Nanobody mutations against a hemerythrin domain-containing protein

Target, from a Chlorobiota bacterium: MTSLITELIEEHKALKSLLSEVYNYISSTEKKIEFVNKLKDIVVAHIGKEDAELYPFLNKEAEKDANLKIKLDLFAKDWDGISEFANYYIEKYSKGEFDGSFADDTAKLLSTLRQRMMKEEISLYSEYDKRFKQ

Starting nanobody (VHH): QVQLVESGGGLVQAGGSLRLSCAASGFTISFHETAWYRQAPGKEREWVAAISPTGDSTKYADSVKGRFTISRDNAKNTVYLQMNSLKPEDTAVYYCYVLGQREYWGQGTQVTVSA

The predicted pose of the binder on its target:
């Protein structure tokens, strides 16, 4: 495994750890906001590393590999839906706008993020390791 | 449909100000660094400014430092460029850019600064 993919998987572990602790944060409005802000910080930093280091390399490789191009397009489309929901969640709940939707929204976000991380680890990250190792 | 749409360009006298907007639709820009580029007639496209996903870090080309301010409103899925103390050499088509899982470019908005 390349150092980049090792770092990305470690960031996934940090996110998974936060998600597994969600019930430690539901005791008060202050704790709920703390959870949302920790989630935001981890996701923003992780996506920033992927944007800067993972995708520029893979998109360059996809110019000469049609199968890789198709895979990257599918991952990008999947991210469009995930990021729309994640932004809704973060913008609403970081402002303290907690209502009856919070529990269902949180469960949906956790499930969605776990599924995305699994797809990246099983499929996308191996495409980087195959090519970058030289 | 995925789009970046710039607005707010126009004709302004030197020393004047304009505020450009870039609204994203069909995808969310709040997790991605965004940037403004510009292209004058007969020149290569050049970078102008960039802003971090949270808006807490900004960078500027030397030619615009102190005159231009990039900002964002993630609730509106929009990035802004406030351009002050405009000069004729700022005349260009201004483009919004996002490098995420793909490259996204806007269609551009014309800024013309008359002497």
């Amino acid at each position: 495994m390349t150092s980049l993919i090792t770092e990305l998987i470690e960031e996934h572990k940090a996110l998974k750890s936060l998600l597994s602790e969600v019930y430690n944060y539901i005791s008060s409005t202050e704790k709920k906001i703390e959870f949302v802000n920790k989630l935001k910080d981890i996701v923003v930093a992780h996506i920033g590393k992927e944007d800067a280091e993972l995708y520029p390399f893979l998109n360059k490789e996809a110019e000469k590999d049609a199968n890789l191009k198709i895979k990257l397009d599918l991952f990008a489309k999947d991210w469009d839906g995930i990021s729309e929901f994640a932004n809704y969640y973060i913008e609403k709940y970081s402002k303290g706008e907690f209502d009856g939707s919070f529990a269902d929204d949180t469960a949906k976000l956790l499930s969605t993020l776990r599924q995305r991380m699994m797809k990246e680890e099983i499929s996308l990250y191996s495409e980087y390791d195959k090519r970058f190792k030289q | 449909q995925v789009q970046l749409v710039e607005s707010g360009g126009g004709l302004v006298q030197a020393g004047g100000s304009l505020r450009l907007s870039c609204a994203a639709s069909g995808f969310t820009i709040s997790f991605h660094e965004t940037a403004w580029y510009r292209q004058a007639p007969g020149k290569e496209r050049e970078w102008v400014a960039a802003i971090s996903p949270t808006g807490d870090s900004t960078k500027y080309a030397d030619s615009v430092k102190g005159r231009f301010t990039i900002s964002r409103d993630n609730a509106k899925n929009t990035v802004y460029l406030q351009m002050n103390s405009l000069k004729p050499e700022d005349t260009a088509v201004y483009y919004c850019y996002v490098l995420g899982q793909r490259e996204y470019w806007g269609q551009g908005t014309q800024v013309t600064v008359s002497a």

The site is helical, with a nonpolar patch around target I47, W79 and I90 bordered by polar and acidic residues. The starting nanobody rests F31 on this patch, with H32 hydrogen bonded to target D51 and W79, and Q101 against target Y55, A76 and W79. All structures and binding effects here are model predictions, not experimental findings.

Residues are numbered sequentially along each chain, without an antibody numbering scheme. Every mutation is in the nanobody and is made on the parent, the best design so far.

Design 1. How are G26K and Q101L predicted to change the interaction with the target?

Result: They would weaken it greatly. In the parent, G26 in CDR1 only grazes target D80, while Q101 in CDR3 packs against the site and bonds to target N59 through its backbone. Leucine removes a polar amide and lysine adds bulk and charge, but with no reliable pose, neither can be singled out.

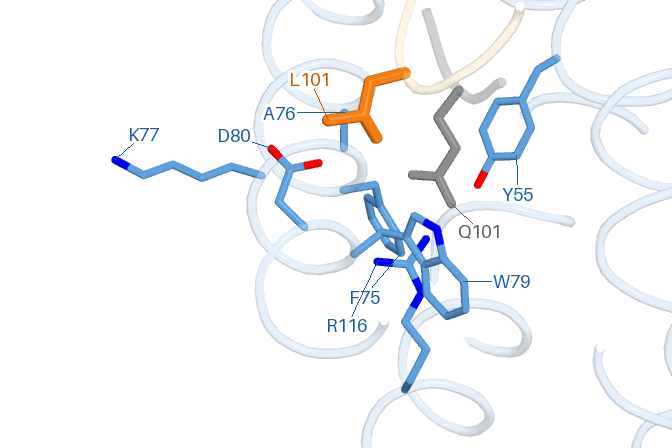
Q101L overlaid on the parent's pose near target Y55, A76 and W79, with the old side chain gray, the new one orange and target residues blue. Each close-up shows one of several predicted models, with close polar atoms joined by dashes; the description keeps to bonds found in a majority of the models.

Design 2. Assume T28S is introduced. Is binding predicted to drop?

Result: No, it is predicted to rise, and this becomes the parent. Serine keeps threonine's packing on target S83 and N87 and adds a backbone hydrogen bond to S83. Losing the methyl group may let CDR1 settle closer. Nanobody F27 and Y104 gain contacts with target D80, while T54 leaves target V44.

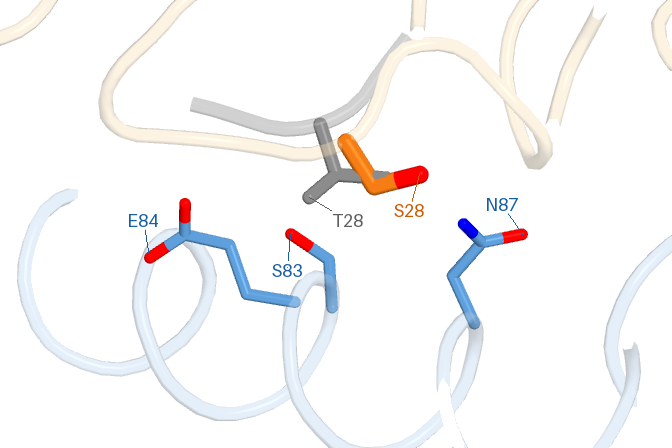
T28S beside target S83, E84 and N87.

Design 3. Is the F27Y, R102E variant expected to gain or lose affinity?

Result: It is expected to lose much of its affinity, and has no dependable pose. In the parent, F27 packs on target D80 and R102 in CDR3 forms a salt bridge with it. Glutamate probably turns that attraction into repulsion, though the new tyrosine may also contribute.

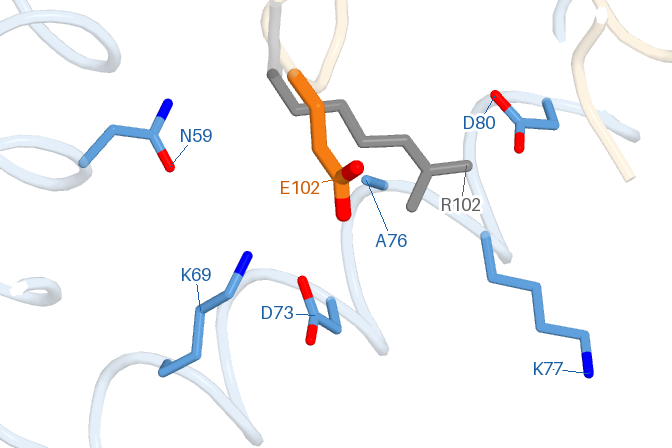
R102E overlaid on the parent's pose near target D73, A76 and D80.

Design 4. Does the G26E, G100N variant lose affinity in the model?

Result: Yes, predicted affinity falls. Both glycines have only marginal contacts, whereas E26 makes a backbone hydrogen bond to target E84 and N100 in CDR3 bonds to target W79. The new bonds do not explain the decline. One possible cost is placing glutamate near the acidic target D80 and E84.

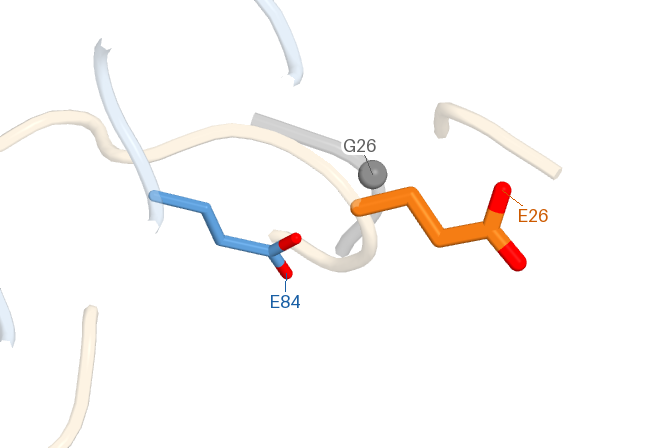
G26E beside target E84.

Design 5. How would F27R and L99P change the modelled interaction?

Result: They would strengthen it greatly, and both are carried forward. R27 keeps phenylalanine's packing on target D80 and also reaches W79. In CDR3, P99 packs on target D51, which leucine only brushes. Nanobody R102 switches its salt bridge from target D80 to D73, and Y104 loses its bond to D80. Arginine plausibly suits this acidic surface and proline may stiffen the loop, but their contributions cannot be separated.

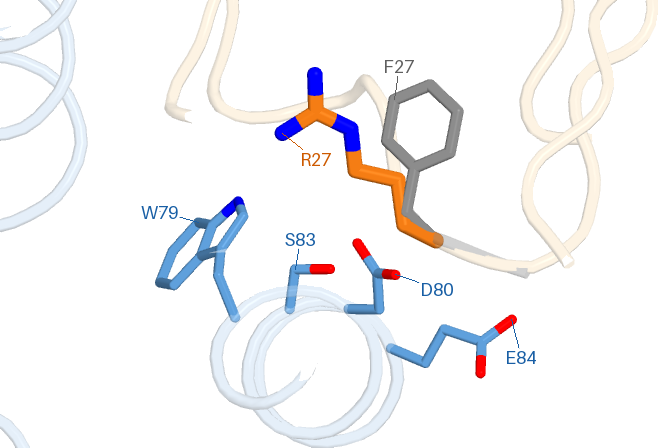
F27R beside target W79, D80, S83 and E84.

Design 6. Suppose S28G and H32Y are introduced. Is binding predicted to drop?

Result: Yes, it is predicted to drop sharply. G28 keeps the backbone bond to target S83 but loses serine's packing on S83 and N87. Y32 still bonds to target W79, but only packs on D51, where histidine makes a hydrogen bond. Nanobody F31 also slips off target I47. Either mutation could be unsettling CDR1, despite new contacts with target D80 and E84.

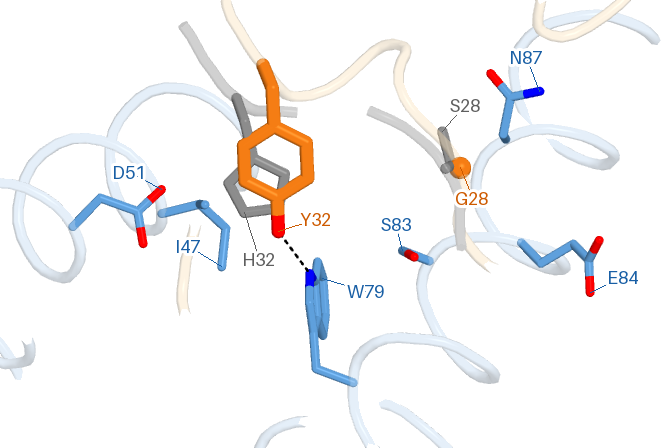
H32Y and S28G with target I47, D51, W79, S83 and N87.

Design 7. Does the model have G26D gaining or losing affinity?

Result: It loses a great deal of predicted affinity. Glycine lies at the fringe of target D80 and E84, while aspartate finds no stable contact, and nanobody F31 loses target I47. Charge repulsion or the loss of glycine's backbone freedom may shift the loop.

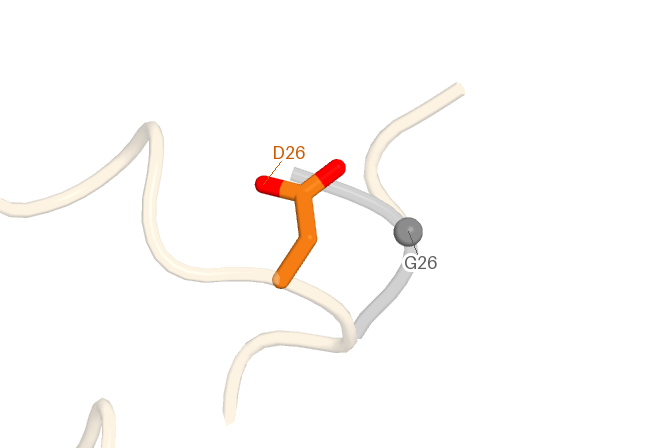
G26D with the parent laid onto the new pose, where no target residue is near enough to draw.

Design 8. Is the F31Q variant predicted to lose affinity?

Result: Yes, the predicted loss is large, and no pose can be trusted. The parent's F31 packs among target V43, I47, W79, S83, A86, N87 and I90. A flexible, polar glutamine is probably a poor substitute for a ring in this largely nonpolar pocket.

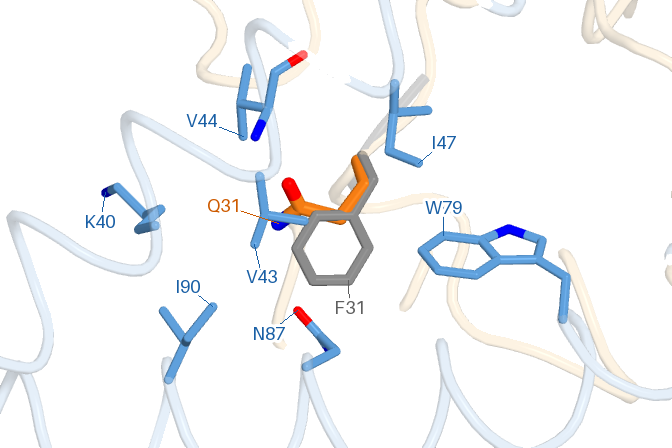
F31Q overlaid on the parent's pose among target V43, I47, W79 and I90.

Design 9. How is G26R expected to change the interaction?

Result: It would weaken it. Where glycine makes little contact, R26 adds a backbone hydrogen bond to target E84, and nanobody R27 gains a salt bridge to target D80. These gains leave the outcome unexplained. Since a positive residue also fares poorly, repulsion alone seems insufficient to account for position 26.

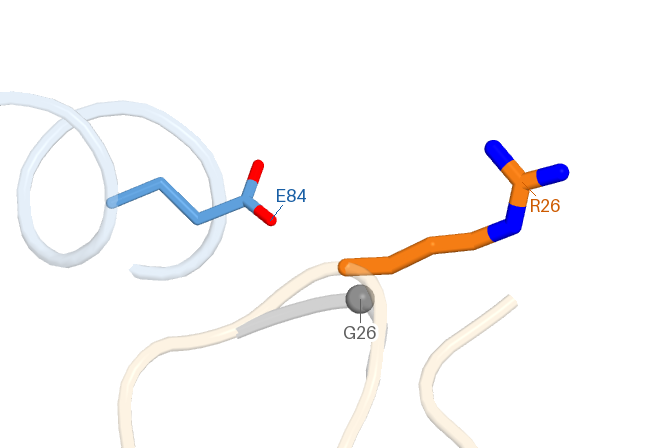
G26R beside target E84.

Design 10. With G100T and Q101I, is binding predicted to drop?

Result: Yes, it is predicted to drop steeply. T100 bonds to target D51, which glycine hardly reaches. I101 packs on target Y55, L72, F75 and A76 and keeps the backbone bond to N59, but loses glutamine's hydrogen bond to Y55 and packing on W79. The missing amide may matter, or two branched side chains may strain CDR3.

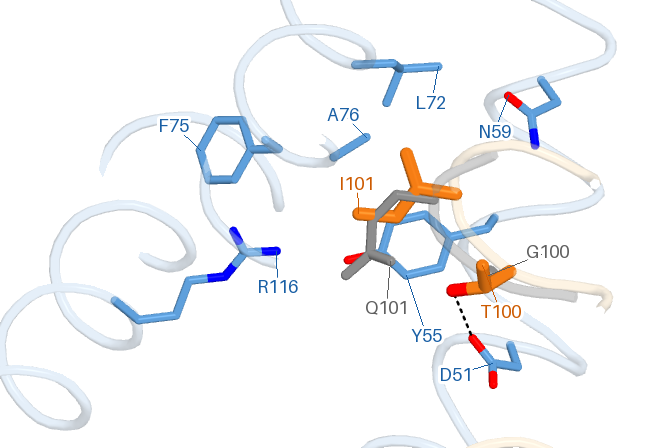
Q101I and G100T with target D51, Y55, N59, L72, F75 and A76.

Design 11. Is the G100S, R102Y variant expected to gain or lose affinity?

Result: It gains predicted affinity and becomes the parent. R102 pairs with target D73 but sits near the like charge of target K69. Y102 hydrogen bonds to both and extends the packing from target A76 to N59 and L72. Nanobody R27 gains a salt bridge to target D80 and further hydrogen bonds. S100, like glycine, makes little contact, so the neutral tyrosine is the likelier contributor, though it is not tested alone.

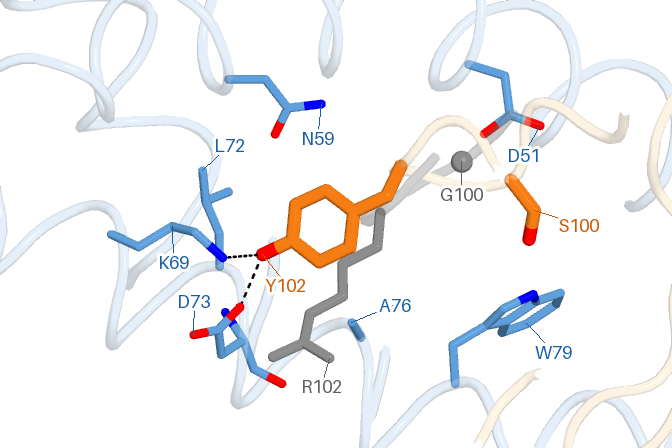
R102Y and G100S with target D51, N59, K69, L72, D73 and A76.

Design 12. Does the S100V, Q101F variant lose affinity in the model?

Result: Yes, predicted affinity falls heavily, with no reliable pose. The parent's S100 only skims target D51 and W79, but Q101 bonds to the backbone of target L72 and A76. Phenylalanine's side chain cannot supply those bonds, and either replacement may crowd the loop.

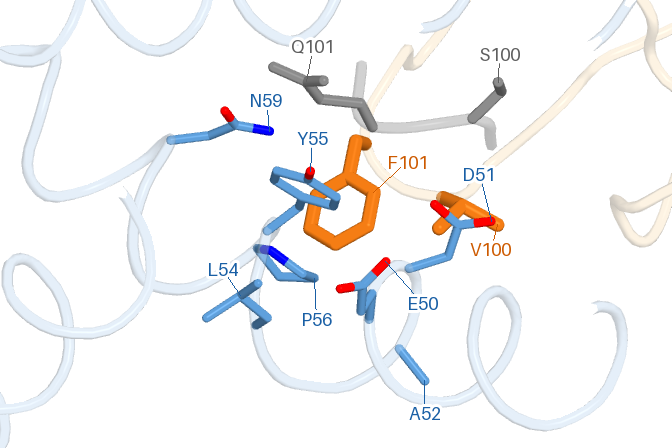
Q101F and S100V overlaid on the parent's pose near target D51, Y55 and N59.

Design 13. How would S30H and Y102G change the predicted interaction?

Result: They would weaken it greatly. H30 in CDR1 keeps serine's hydrogen bond to target N87 and adds packing there. G102 gives up tyrosine's contacts with target K69, L72, D73 and A76, and nanobody Q101 loses its bonds to the target backbone. Removing the ring is the more apparent cost, although framework N74 of the nanobody also loses its bond to target N87.

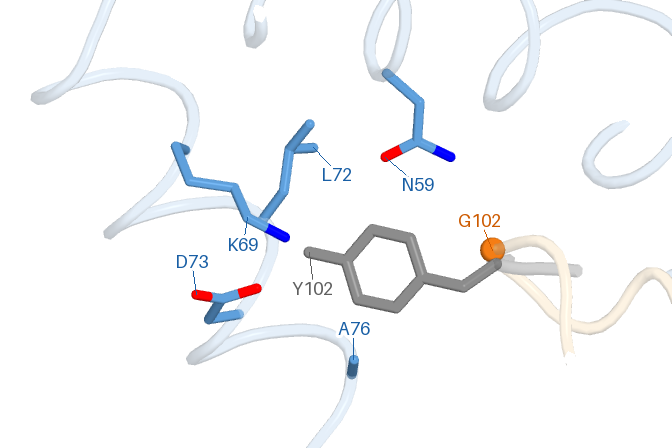
Y102G with target N59, K69, L72, D73 and A76.

Design 14. Assume F31I is introduced. Is binding predicted to drop?

Result: Yes, a large drop is predicted, and the pose becomes uncertain. Isoleucine is nonpolar, but shorter and branched, so it probably cannot span the pocket between target I47, W79 and I90 as phenylalanine does. Together with F31Q, this suggests that shape matters as well as hydrophobicity.

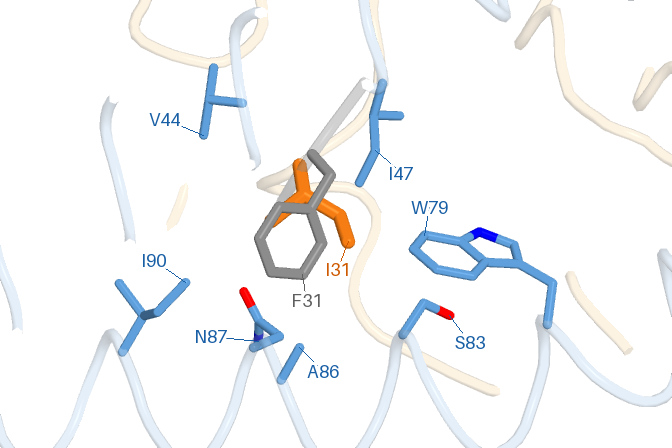
F31I among target I47, W79, A86 and I90.

Design 15. Does the model have the G26R, S30R variant gaining or losing affinity?

Result: It loses much of its predicted affinity and has no credible pose. The parent's G26 makes little contact, while S30 bonds to target N87. G26R alone is unfavorable on an earlier parent, and a long arginine at 30 may add crowding against the helix.

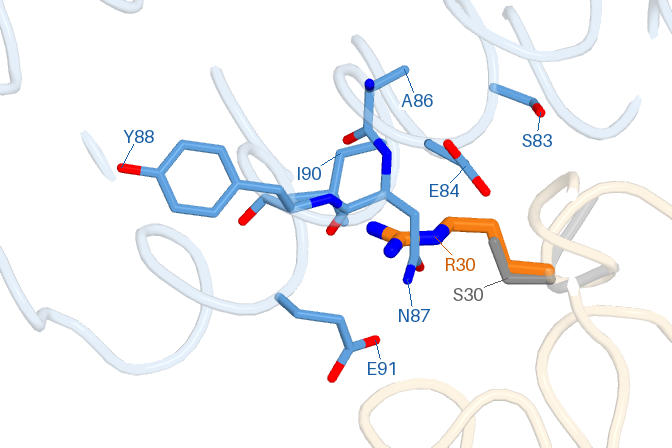
S30R overlaid on the parent's pose near target S83, N87 and E91.

Design 16. Is the R27H, Y102E variant predicted to lose affinity?

Result: Yes, a large loss is predicted, and the pose is unresolved. Histidine is shorter than arginine and mostly neutral, so it is unlikely to keep the salt bridge to target D80. Glutamate removes the ring that packs on target L72 and A76 and brings negative charge toward D73. Either could be responsible.

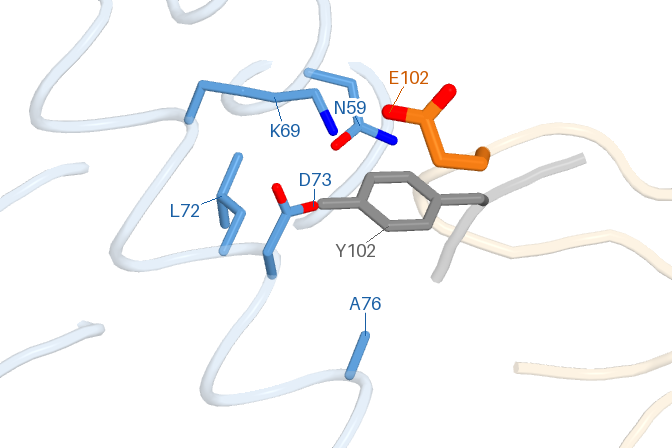
Y102E overlaid on the parent's pose near target K69, L72, D73 and A76.

Design 17. How are S28R and Q101E expected to change the interaction?

Result: They would weaken it greatly, leaving no dependable pose. The parent's S28 fits against target S83, E84 and N87, where arginine may be too large. Glutamate matches the shape of Q101 but lacks its side-chain hydrogen bond donor and adds negative charge near target D51. The two effects cannot be told apart.

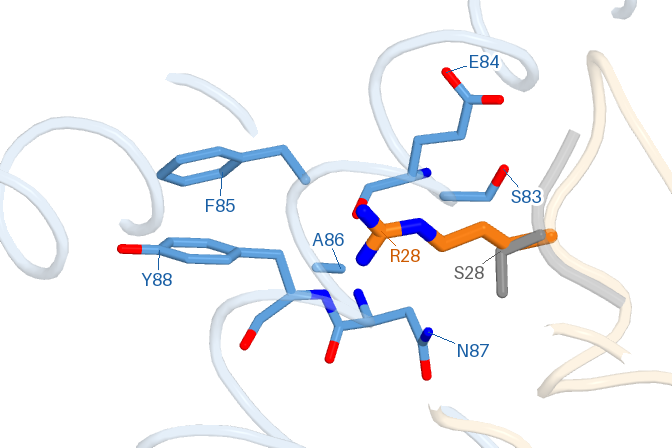
S28R overlaid on the parent's pose near target S83, E84 and N87.

Design 18. Suppose G26A is introduced. Is binding predicted to drop?

Result: No, it is predicted to stay about level, and the parent is kept. Alanine, like glycine, only grazes target D80 and E84, though nanobody R27 loses its backbone bond to E84. A methyl group seems tolerated where larger, charged side chains are not.

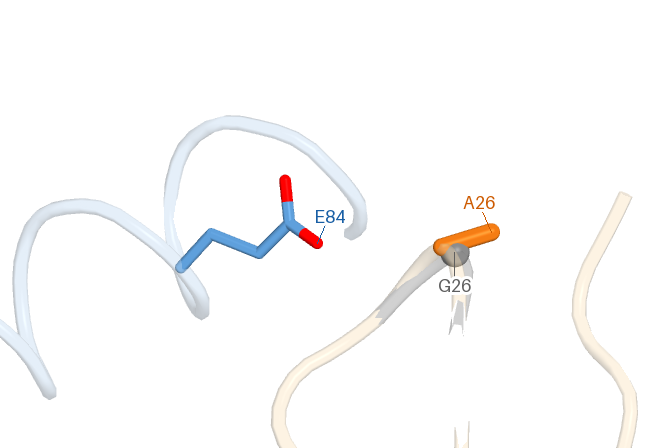
G26A beside target E84.

The best overall is design 11, carrying F27R, T28S, L99P, G100S and R102Y. It is predicted to bind far better than the starting nanobody, with a confidently modelled interface.

Final sequence: QVQLVESGGGLVQAGGSLRLSCAASGRSISFHETAWYRQAPGKEREWVAAISPTGDSTKYADSVKGRFTISRDNAKNTVYLQMNSLKPEDTAVYYCYVPSQYEYWGQGTQVTVSA

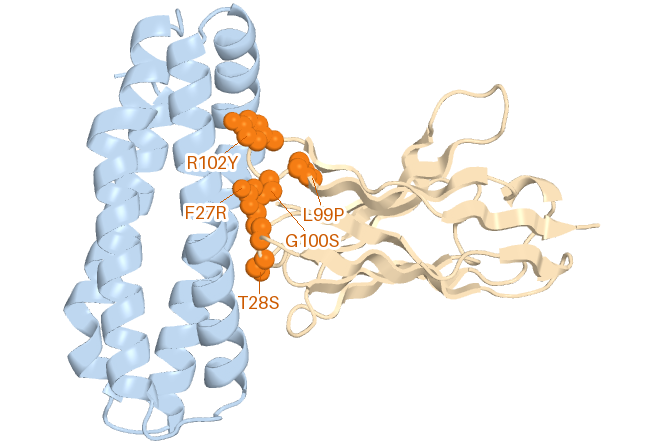
The final complex, with the target pale blue, the nanobody pale orange and side chains that differ from the start as orange spheres.

In CDR1, the predictions favor phenylalanine at 31 to fill the target's nonpolar pocket, and a small serine at 28 against target S83 and N87. The best design also has arginine at 27 for target D80, serine at 30 for N87, and histidine at 32 for D51 and W79. In CDR3, they favor glutamine at 101 to bond to the target backbone and tyrosine at 102 to link target K69 and D73, supported by proline at 99 and a small residue at 100. Only the preferences at 26, 28 and 31 rest on single mutations; the others are inferred from pairs.

The predictions argue against charged residues at 26, glutamine or isoleucine at 31, nonpolar or acidic replacements at 101, and glutamate or glycine at 102. They favor a close fit with matched polar partners, since added contacts alone often accompany weaker predicted binding.